# Antibody Fv variants against Multiubiquitin

Target, Multiubiquitin: MTEIASPHISTPRIMVLKVQPGTPPFRIVEIDGEMVCEATGITDVLQVAAVCGITVRDLDDPDVVRWVGGDKFTWLPH

Starting Fv, with VH and VL each numbered sequentially: VH: EVQLVESGAEVKKPGSSVKVSCKASGGIFSKFNISWVRQAPGQGLEWMGRIAVILVTTRYAQKFQGRVTITADESTSTAYMELSSLRSEDTAVYYCARGKGLSITPKWHYWGQGTTVTVSS VL: QSALTQPASVSGSLGQSVTISCTGTSSNIGGHNPVSWYQQHPGKAPNLMIYDTNRASGVSNRFSGSKSGNTASLTISGLQAEDEADYYCSSRDSDYNAVFGGGTKLTVL

This is the structural model for those sequences.
């Protein structure tokens, strides 16, 4: 019997932070832990991934993108 | 090697506009985050704004909101800062600056040589 | 006027140490935002010395940075004549704007 493995900790390359107030409201995109830009929709997140050479088959894949404080459809403050 | 080369000195009248260029080399321009920082004679450094070229998104300091426009031209790897409605207190050296990566964090390893803009009546 | 407060001037003797403070608020330094330090000689562009607690490439180990609460500090040990310059701290505020301190003129006696 193999030993009990430690829990896998997935560190996605893309993190999208919570909605911030602005004109328009925005979310900070992090790539590899660095804050890169302000996004206003999922199209922006896909563009950032493409420029950075990150393949995104599914924006809901937690191994690819971590969404903080709201899902991929959350782009407005409460 | 990264270089930021700015346009030459400008002498302007009050009420006009100035557009300073910053040609960037030594990387993939669409990954650059370029900030503009000015320094009036005998004064400190003052951040004006930035452009994240990756999405062509800008952020401006409150003081300059409505007067400053920062743009980028990917075909020439050049960022621009335009300041309108110039006044004598806009007399300063204008720098462009960037870091080594995509980050919007203010840790700028690379600076242009500075562009002197003189606003005189 | 500056979002970050620095003393206007500090001085130290050759071979001694000097510390330059940079005090912000919970919306910038106190919000766990990194602090950078720039050295500027007359007529030159600023030169990055420290980002957070790390020295930039090629910067002497006589320069060190620290941060606690709302205050960051730049310490320069073994003062040399060429250390005489203006020093600026910088950080990020809660709106993701960059902010600068007002600058500190270091005089080496």
């Amino acid at each position: 019997m193999t030993e009990i493995a430690s829990p896998h900790i997935s560190t996605p390359r893309i993190m999208v932070l919570k909605v911030q107030p602005g004109t328009p409201p925005f979310r900070i995109v992090e790539i590899d832990g660095e804050m890169v830009c302000e996004a206003t929709g999922i199209t922006d997140v896909l563009q950032v991934a493409a420029v950075c050479g990150i393949t995104v088959r599914d924006l809901d894949d937690p191994d690819v993108v971590r969404w903080v404080g709201g899902d991929k459809f959350t782009w407005l403050p409460h | 090697e990264v270089q930021l080369v700015e346009s030459g000195a400008e002498v302007k009248k009050p009420g006009s506009s100035v557009k300073v260029s910053c040609k960037a080399s030594g990387g993939i321009f669409s990954k650059f985050n370029i900030s503009w920082v000015r320094q009036a004679p005998g004064q400190g450094l003052e951040w004006m704004g930035r452009i994240a070229v990756i999405l062509v998104t800008t952020r401006y300091a409150q003081k300059f909101q409505g007067r400053v426009t920062i743009t980028a031209d990917e075909s020439t790897s050049t960022a621009y800062m335009e300041l309108s409605s110039l006044r004598s207190e806009d007399t300063a050296v204008y720098y462009c600056a960037r870091g080594k990566g995509l980050s919007i964090t203010p840790k700028w390893h690379y600076w242009g040589q500075g562009t002197t803009v003189t606003v005189s009546s | 006027q500056s979002a970050l407060t620095q003393p206007a001037s500090v001085s130290g003797s050759l071979g001694q140490s000097v510390t330059i403070s940079c005090t912000g608020t919970s919306s910038n330094i106190g919000g766990h935002n990194p602090v950078s330090w720039y050295q500027q000689h007359p007529g030159k562009a600023p030169n990055l010395m420290i980002y957070d607690t790390n020295r930039a490439s090629g910067v002497s180990n006589r320069f060190s940075g620290s941060k606690s609460g709302n205050t960051a500090s730049l310490t320069i040990s073994g003062l040399q004549a060429e250390d005489e310059a203006d020093y600026y701290c910088s950080s990020r505020d809660s709106d993701y704007n960059a902010v600068f301190g007002g600058g500190t003129k270091l005089t080496v006696l």

All structures and effects described here are predictions from a structural model, plausible but unverified by experiment.

1. VH S30F/L55H underperforms the starting design in silico. VH Leu55, in CDR-H2, lies against target Cys37, Asp44, Gln47 and Val48, while VH Ser30 only grazes target Val51. The variant cannot be placed reliably on the target. A polar histidine may suit the leucine's site poorly, or the phenylalanine may be too bulky, but this pair does not separate the two. The start remains the working design.

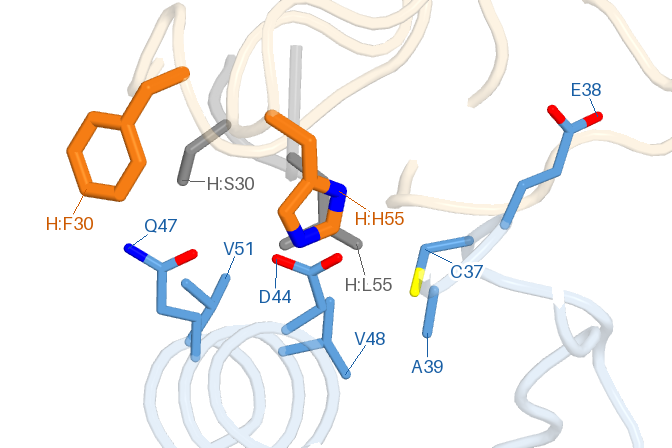
VH S30F/L55H, with old side chains in gray, new ones in orange, and target residues including Cys37, Asp44, Gln47, Val48 and Val51 in blue. These views use one predicted model apiece and draw its polar contacts as dashes; only those that persist from model to model count as bonds in the text.

2. VH K107R is predicted to be neutral. In CDR-H3, Lys107 makes only marginal contact with target Glu34, whereas the arginine forms a salt bridge to it. The charges are complementary, yet the pairing brings no clear gain, perhaps because both groups must give up some contact with water. The substitution is not kept.

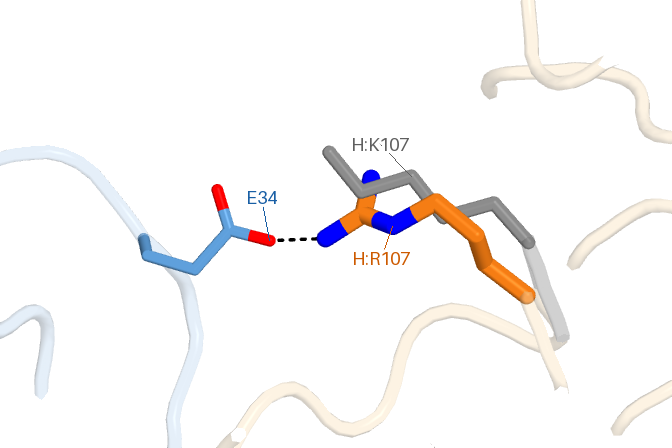
VH K107R beside target Glu34.

3. VH I54T scores level with the working design. VH Ile54 rests on a hydrophobic patch of target Val36, Cys37, Val48 and Val51. The smaller, more polar threonine just brushes Val51, and VH Leu55 loses its contact with target Val48. The isoleucine's broad packing thus appears dispensable, though the working design stays as it is.

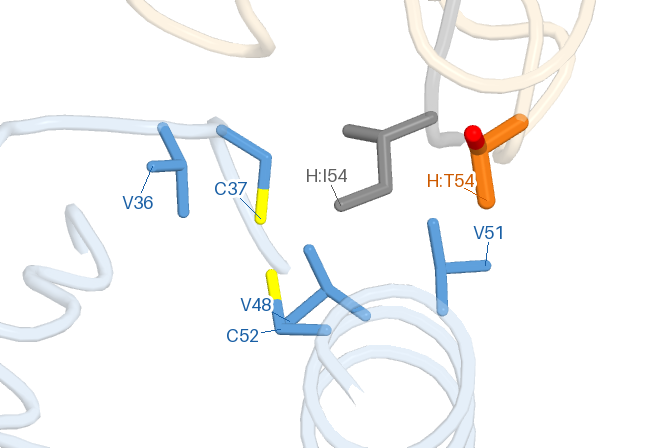
VH I54T with target Val36, Cys37, Val48, Val51 and Cys52.

4. VH L102M is predicted to boost binding. The leucine at this CDR-H3 position contacts only target Val36. Methionine keeps that contact and also reaches target Ile31 and Cys52, so its longer, unbranched side chain probably follows this nonpolar surface more closely. The variant becomes the working design.

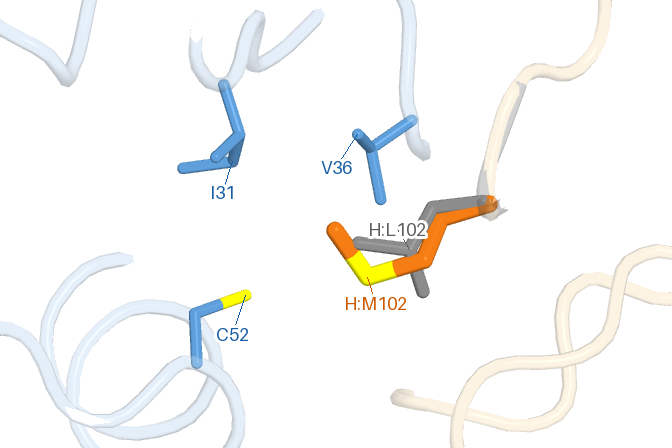
VH L102M with target Ile31, Val36 and Cys52.

5. VH L55K with VL Y96N scores far below the working design. VH Leu55 sits against target Cys37, Ala39, Asp44, Gln47 and Val48, and VL Tyr96, in CDR-L3, covers target Gln20, Phe26, Ile28 and Met35. No dependable arrangement of the complex emerges after the change. A charge in place of the leucine and a small amide in place of the ring likely remove nonpolar packing, although each one's share is unknown. Both are dropped.

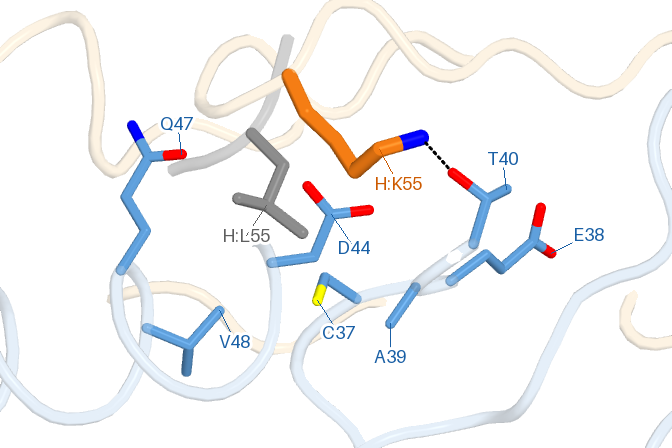
VH L55K among target residues including Cys37, Ala39, Asp44, Gln47 and Val48.

6. VH I54V/G101K outperforms the working design in silico. VH Gly101 has no stable contact, whereas the lysine lies along target Glu34 and forms a salt bridge with it. VH Val54 gives up target Val36 but retains Cys37, Val48, Val51 and a backbone hydrogen bond to Gln47, while VH Met102 loses target Ile31. The added charge pair is a plausible source of the gain, but neither substitution is tested alone. Both are carried forward.

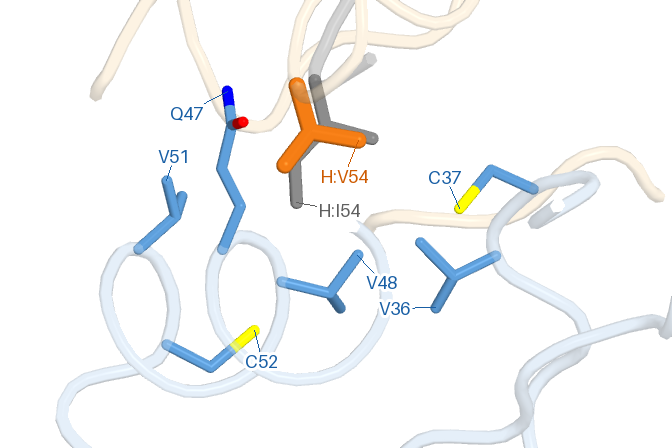
VH I54V with target Val36, Cys37, Gln47, Val48, Val51 and Cys52.

7. VH V56G/K107R is predicted to be beneficial. VH position 56, in CDR-H2, has no lasting contact with the target as either valine or glycine. VH Lys107 by now forms a salt bridge with target Glu34, and arginine does the same. The contacts do not explain the gain, and K107R alone is neutral in the different background of variant 2. Both substitutions join the working design.

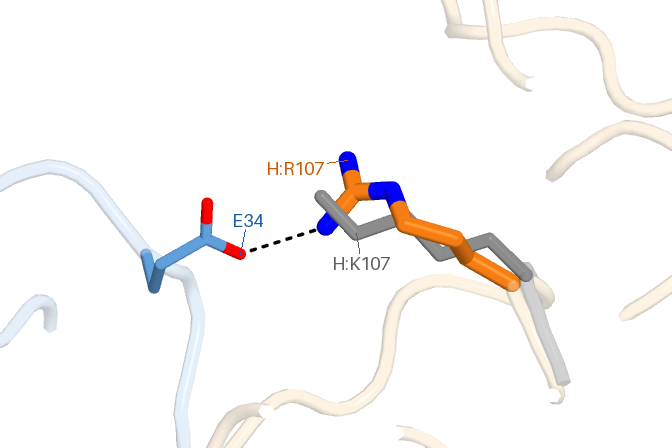
VH K107R and target Glu34.

8. VH A52V/R59N scores above the working design. In CDR-H2, Ala52 only skims target Val36 and Cys37, and the larger valine settles against Cys37. VH Asn59 replaces the arginine's salt bridge to target Glu38 with a hydrogen bond and gives up target Phe26. Elsewhere, VL Tyr96 gains a hydrogen bond to target Gln20, while VH Val54 loses target Cys37 and Val48, and VH Met102 loses target Cys52. This mixed exchange suggests a small resettling of the interface, with no single evident cause for the gain. The pair is kept.

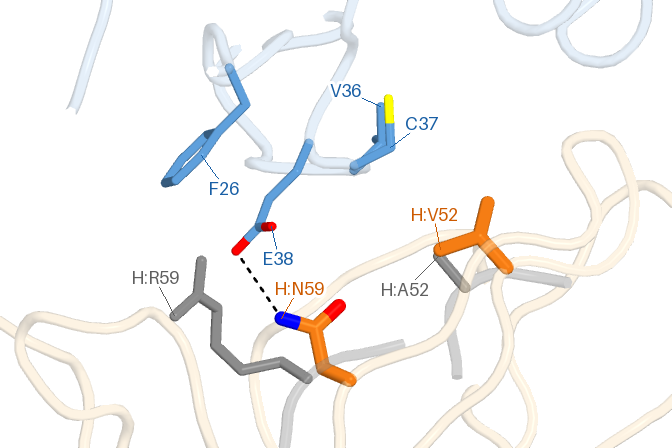
VH A52V/R59N with target Phe26, Val36, Cys37 and Glu38.

9. VH V52T/N59R makes no appreciable difference in silico. Threonine, similar to valine in shape but more polar, hardly reaches target Cys37, while the arginine restores the salt bridge to target Glu38. VH Met102 picks up target Val48, VH Lys31 loses target Val51, and VL Tyr96 loses its hydrogen bond to target Gln20. Gains and losses may cancel, and the working design is unchanged.

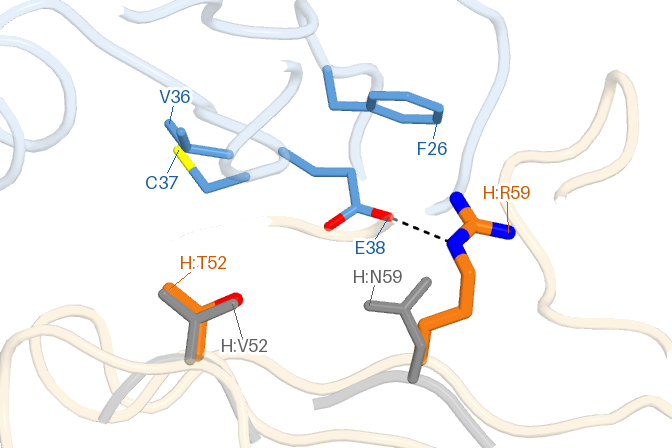
VH V52T/N59R with target Phe26, Val36, Cys37 and Glu38.

10. VH N33V/N59R is predicted to be harmless, without being helpful. VH Asn33, in CDR-H1, hydrogen bonds to the backbone of target Val36, which a valine side chain cannot do. VH Arg59 again pairs with target Glu38. VH Met102 gains target Val48, VH Ser103 gains a hydrogen bond to the backbone of target Met35, and VH Val54 loses target Gln47. Target Glu38 seems to accept either a charged or a neutral hydrogen bond donor. Neither substitution is adopted.

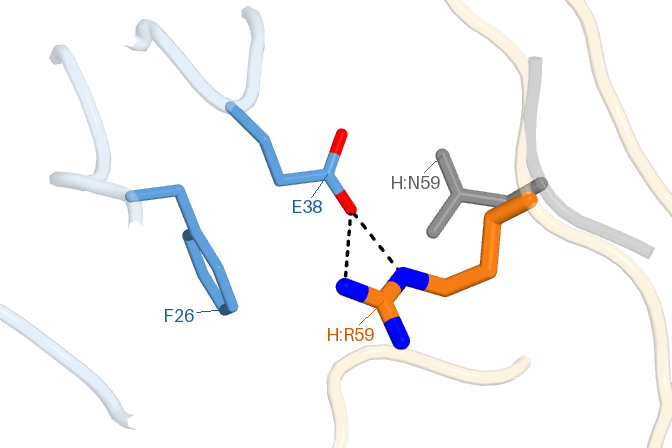
VH N59R with target Phe26 and Glu38.

11. VH V54R/L55H is predicted to diminish binding sharply. In the working design, VH Val54 touches target Gln47 and Val51, and VH Leu55 fits against target Cys37, Asp44, Gln47 and Val48. The variant has no trustworthy placement. Two aliphatic side chains facing the target's helix become larger and more polar, which probably spoils their fit. The pair is rejected.

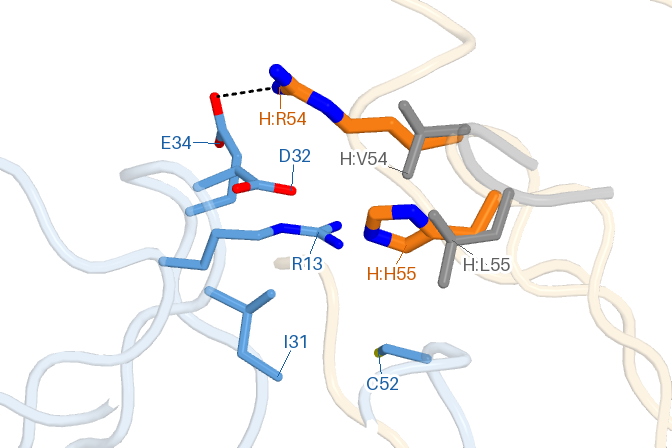
VH V54R/L55H, with the old binder overlaid on the new pose, near target Arg13, Ile31, Asp32, Glu34 and Cys52.

12. VH N33A scores about the same as the working design. Alanine loses the hydrogen bond to the backbone of target Val36 and makes no persistent contact of its own. VH Met102 gains target Val48 and Val51, while VH Val52 loses target Cys37 and VH Val54 loses target Gln47. The hydrogen bond appears to be optional, or offset by the methionine's added packing. Asn33 stays.

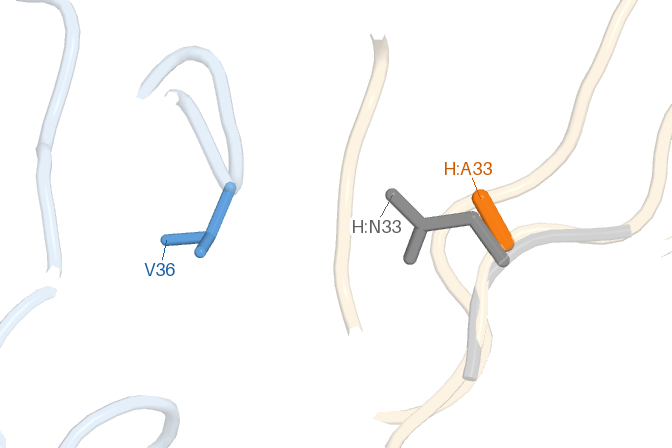
VH N33A beside target Val36.

13. VH N33F/T105Y is predicted to be strongly deleterious. Both original residues are small and polar: VH Asn33 hydrogen bonds to the backbone of target Val36, and VH Thr105, in CDR-H3, to target Glu34. With two aromatic rings in their place, the position of the Fv becomes uncertain. Since variant 12 tolerates losing the Asn33 bond, crowding by either ring or loss of the Thr105 bond is a likelier cause. Neither substitution is retained.

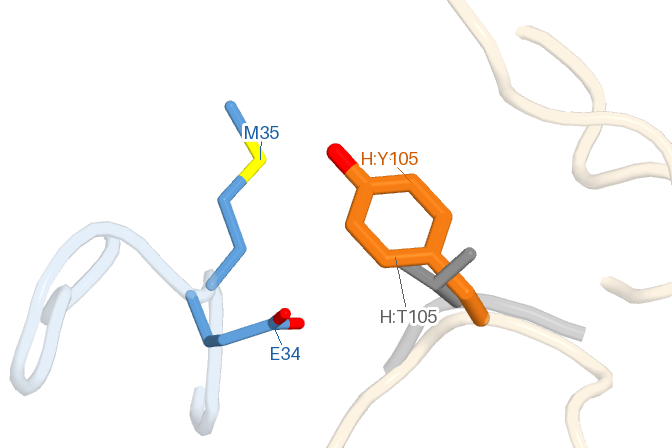
VH T105Y with target Glu34 and Met35.

14. VH L55H underperforms the working design in silico by a wide margin. The leucine's packing against target Cys37, Asp44, Gln47 and Val48 gives way to a complex with no well-defined arrangement. This variant isolates the substitution shared by variants 1 and 11, so it could account for those losses too. Together with the lysine in variant 5, it suggests that the site needs an aliphatic side chain despite the nearby Asp44. Leu55 is retained.

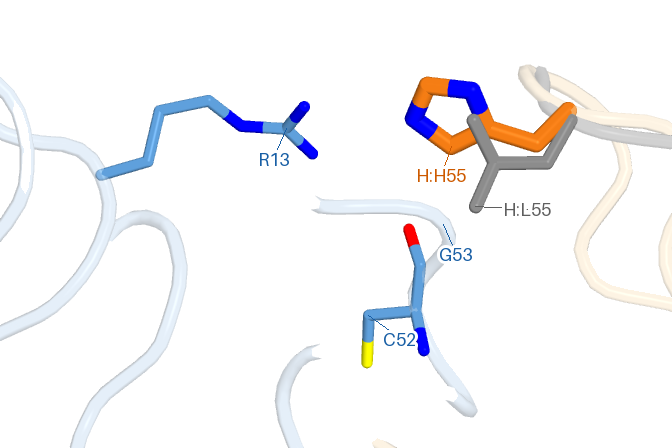
VH L55H, with the old binder overlaid on the new pose, near target Arg13, Cys52 and Gly53.

15. VH N33I/I104D is predicted to be very harmful. VH Ile104 lies against target Met35 and shares a backbone-to-backbone hydrogen bond with it, tying CDR-H3 to a target strand. Aspartate holds neither contact, and VH Ile33 only grazes target Val36. The hydrogen bonds from VH Thr105 to target Glu34 and from VL Tyr96 to target Gln20 also disappear, as does the contact of VH Val54 with target Gln47. VH position 33 tolerates alanine and valine, so the likelier cause, though not isolated, is a negative charge beside nonpolar Met35 and acidic Glu34. The pair is discarded.

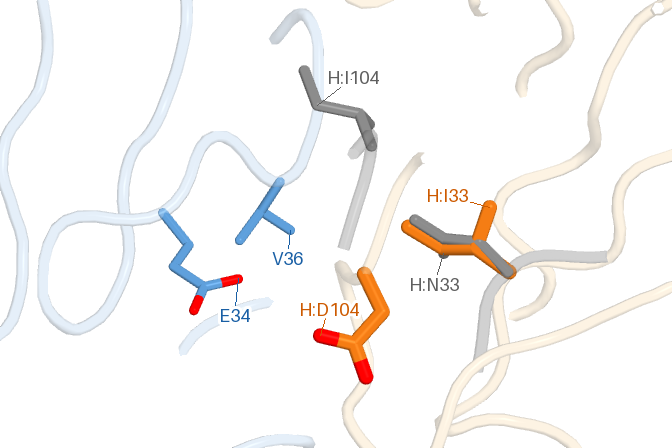
VH N33I/I104D, with the old binder overlaid on the new pose, near target Glu34 and Val36.

The best design overall is variant 8, which scores far above the start in silico and carries VH A52V/I54V/V56G/R59N/G101K/L102M/K107R.

Final Fv: VH: EVQLVESGAEVKKPGSSVKVSCKASGGIFSKFNISWVRQAPGQGLEWMGRIVVVLGTTNYAQKFQGRVTITADESTSTAYMELSSLRSEDTAVYYCARGKKMSITPRWHYWGQGTTVTVSS VL: QSALTQPASVSGSLGQSVTISCTGTSSNIGGHNPVSWYQQHPGKAPNLMIYDTNRASGVSNRFSGSKSGNTASLTISGLQAEDEADYYCSSRDSDYNAVFGGGTKLTVL

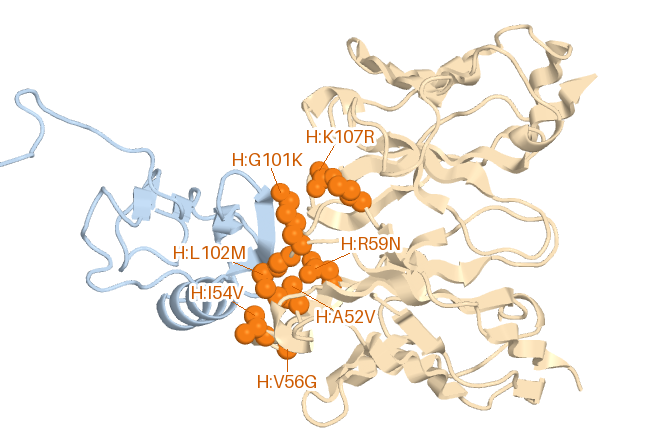
The whole final complex, with the target in pale blue, the Fv in pale orange and side chains that differ from the start as orange spheres.

Against this target, the predictions favor aliphatic side chains over the strand from Met35 to Cys37 and the adjoining helix. Leucine at VH 55 is the clearest requirement, and methionine is preferred to leucine at VH 102, over target Val36. VH Val52 and Val54 extend this surface, although variants with threonine at either position hold level. VH Ile104 on target Met35 and aromatic VL Tyr96 across target Gln20, Phe26, Ile28 and Met35 also look worth preserving, on the evidence of paired substitutions only.

Around target Glu34, the favored design gathers positive charges at VH 101 and 107 and small hydroxyl side chains at VH 103 and 105. Target Glu38 accepts asparagine or arginine at VH 59, and VH 33 accepts several small residues. An extra salt bridge does not by itself guarantee a predicted gain. The predictions argue against histidine at VH 55 and, less certainly because they come in pairs, against lysine at VH 55, arginine at VH 54, aspartate at VH 104, asparagine at VL 96 and aromatic rings at VH 33 and 105.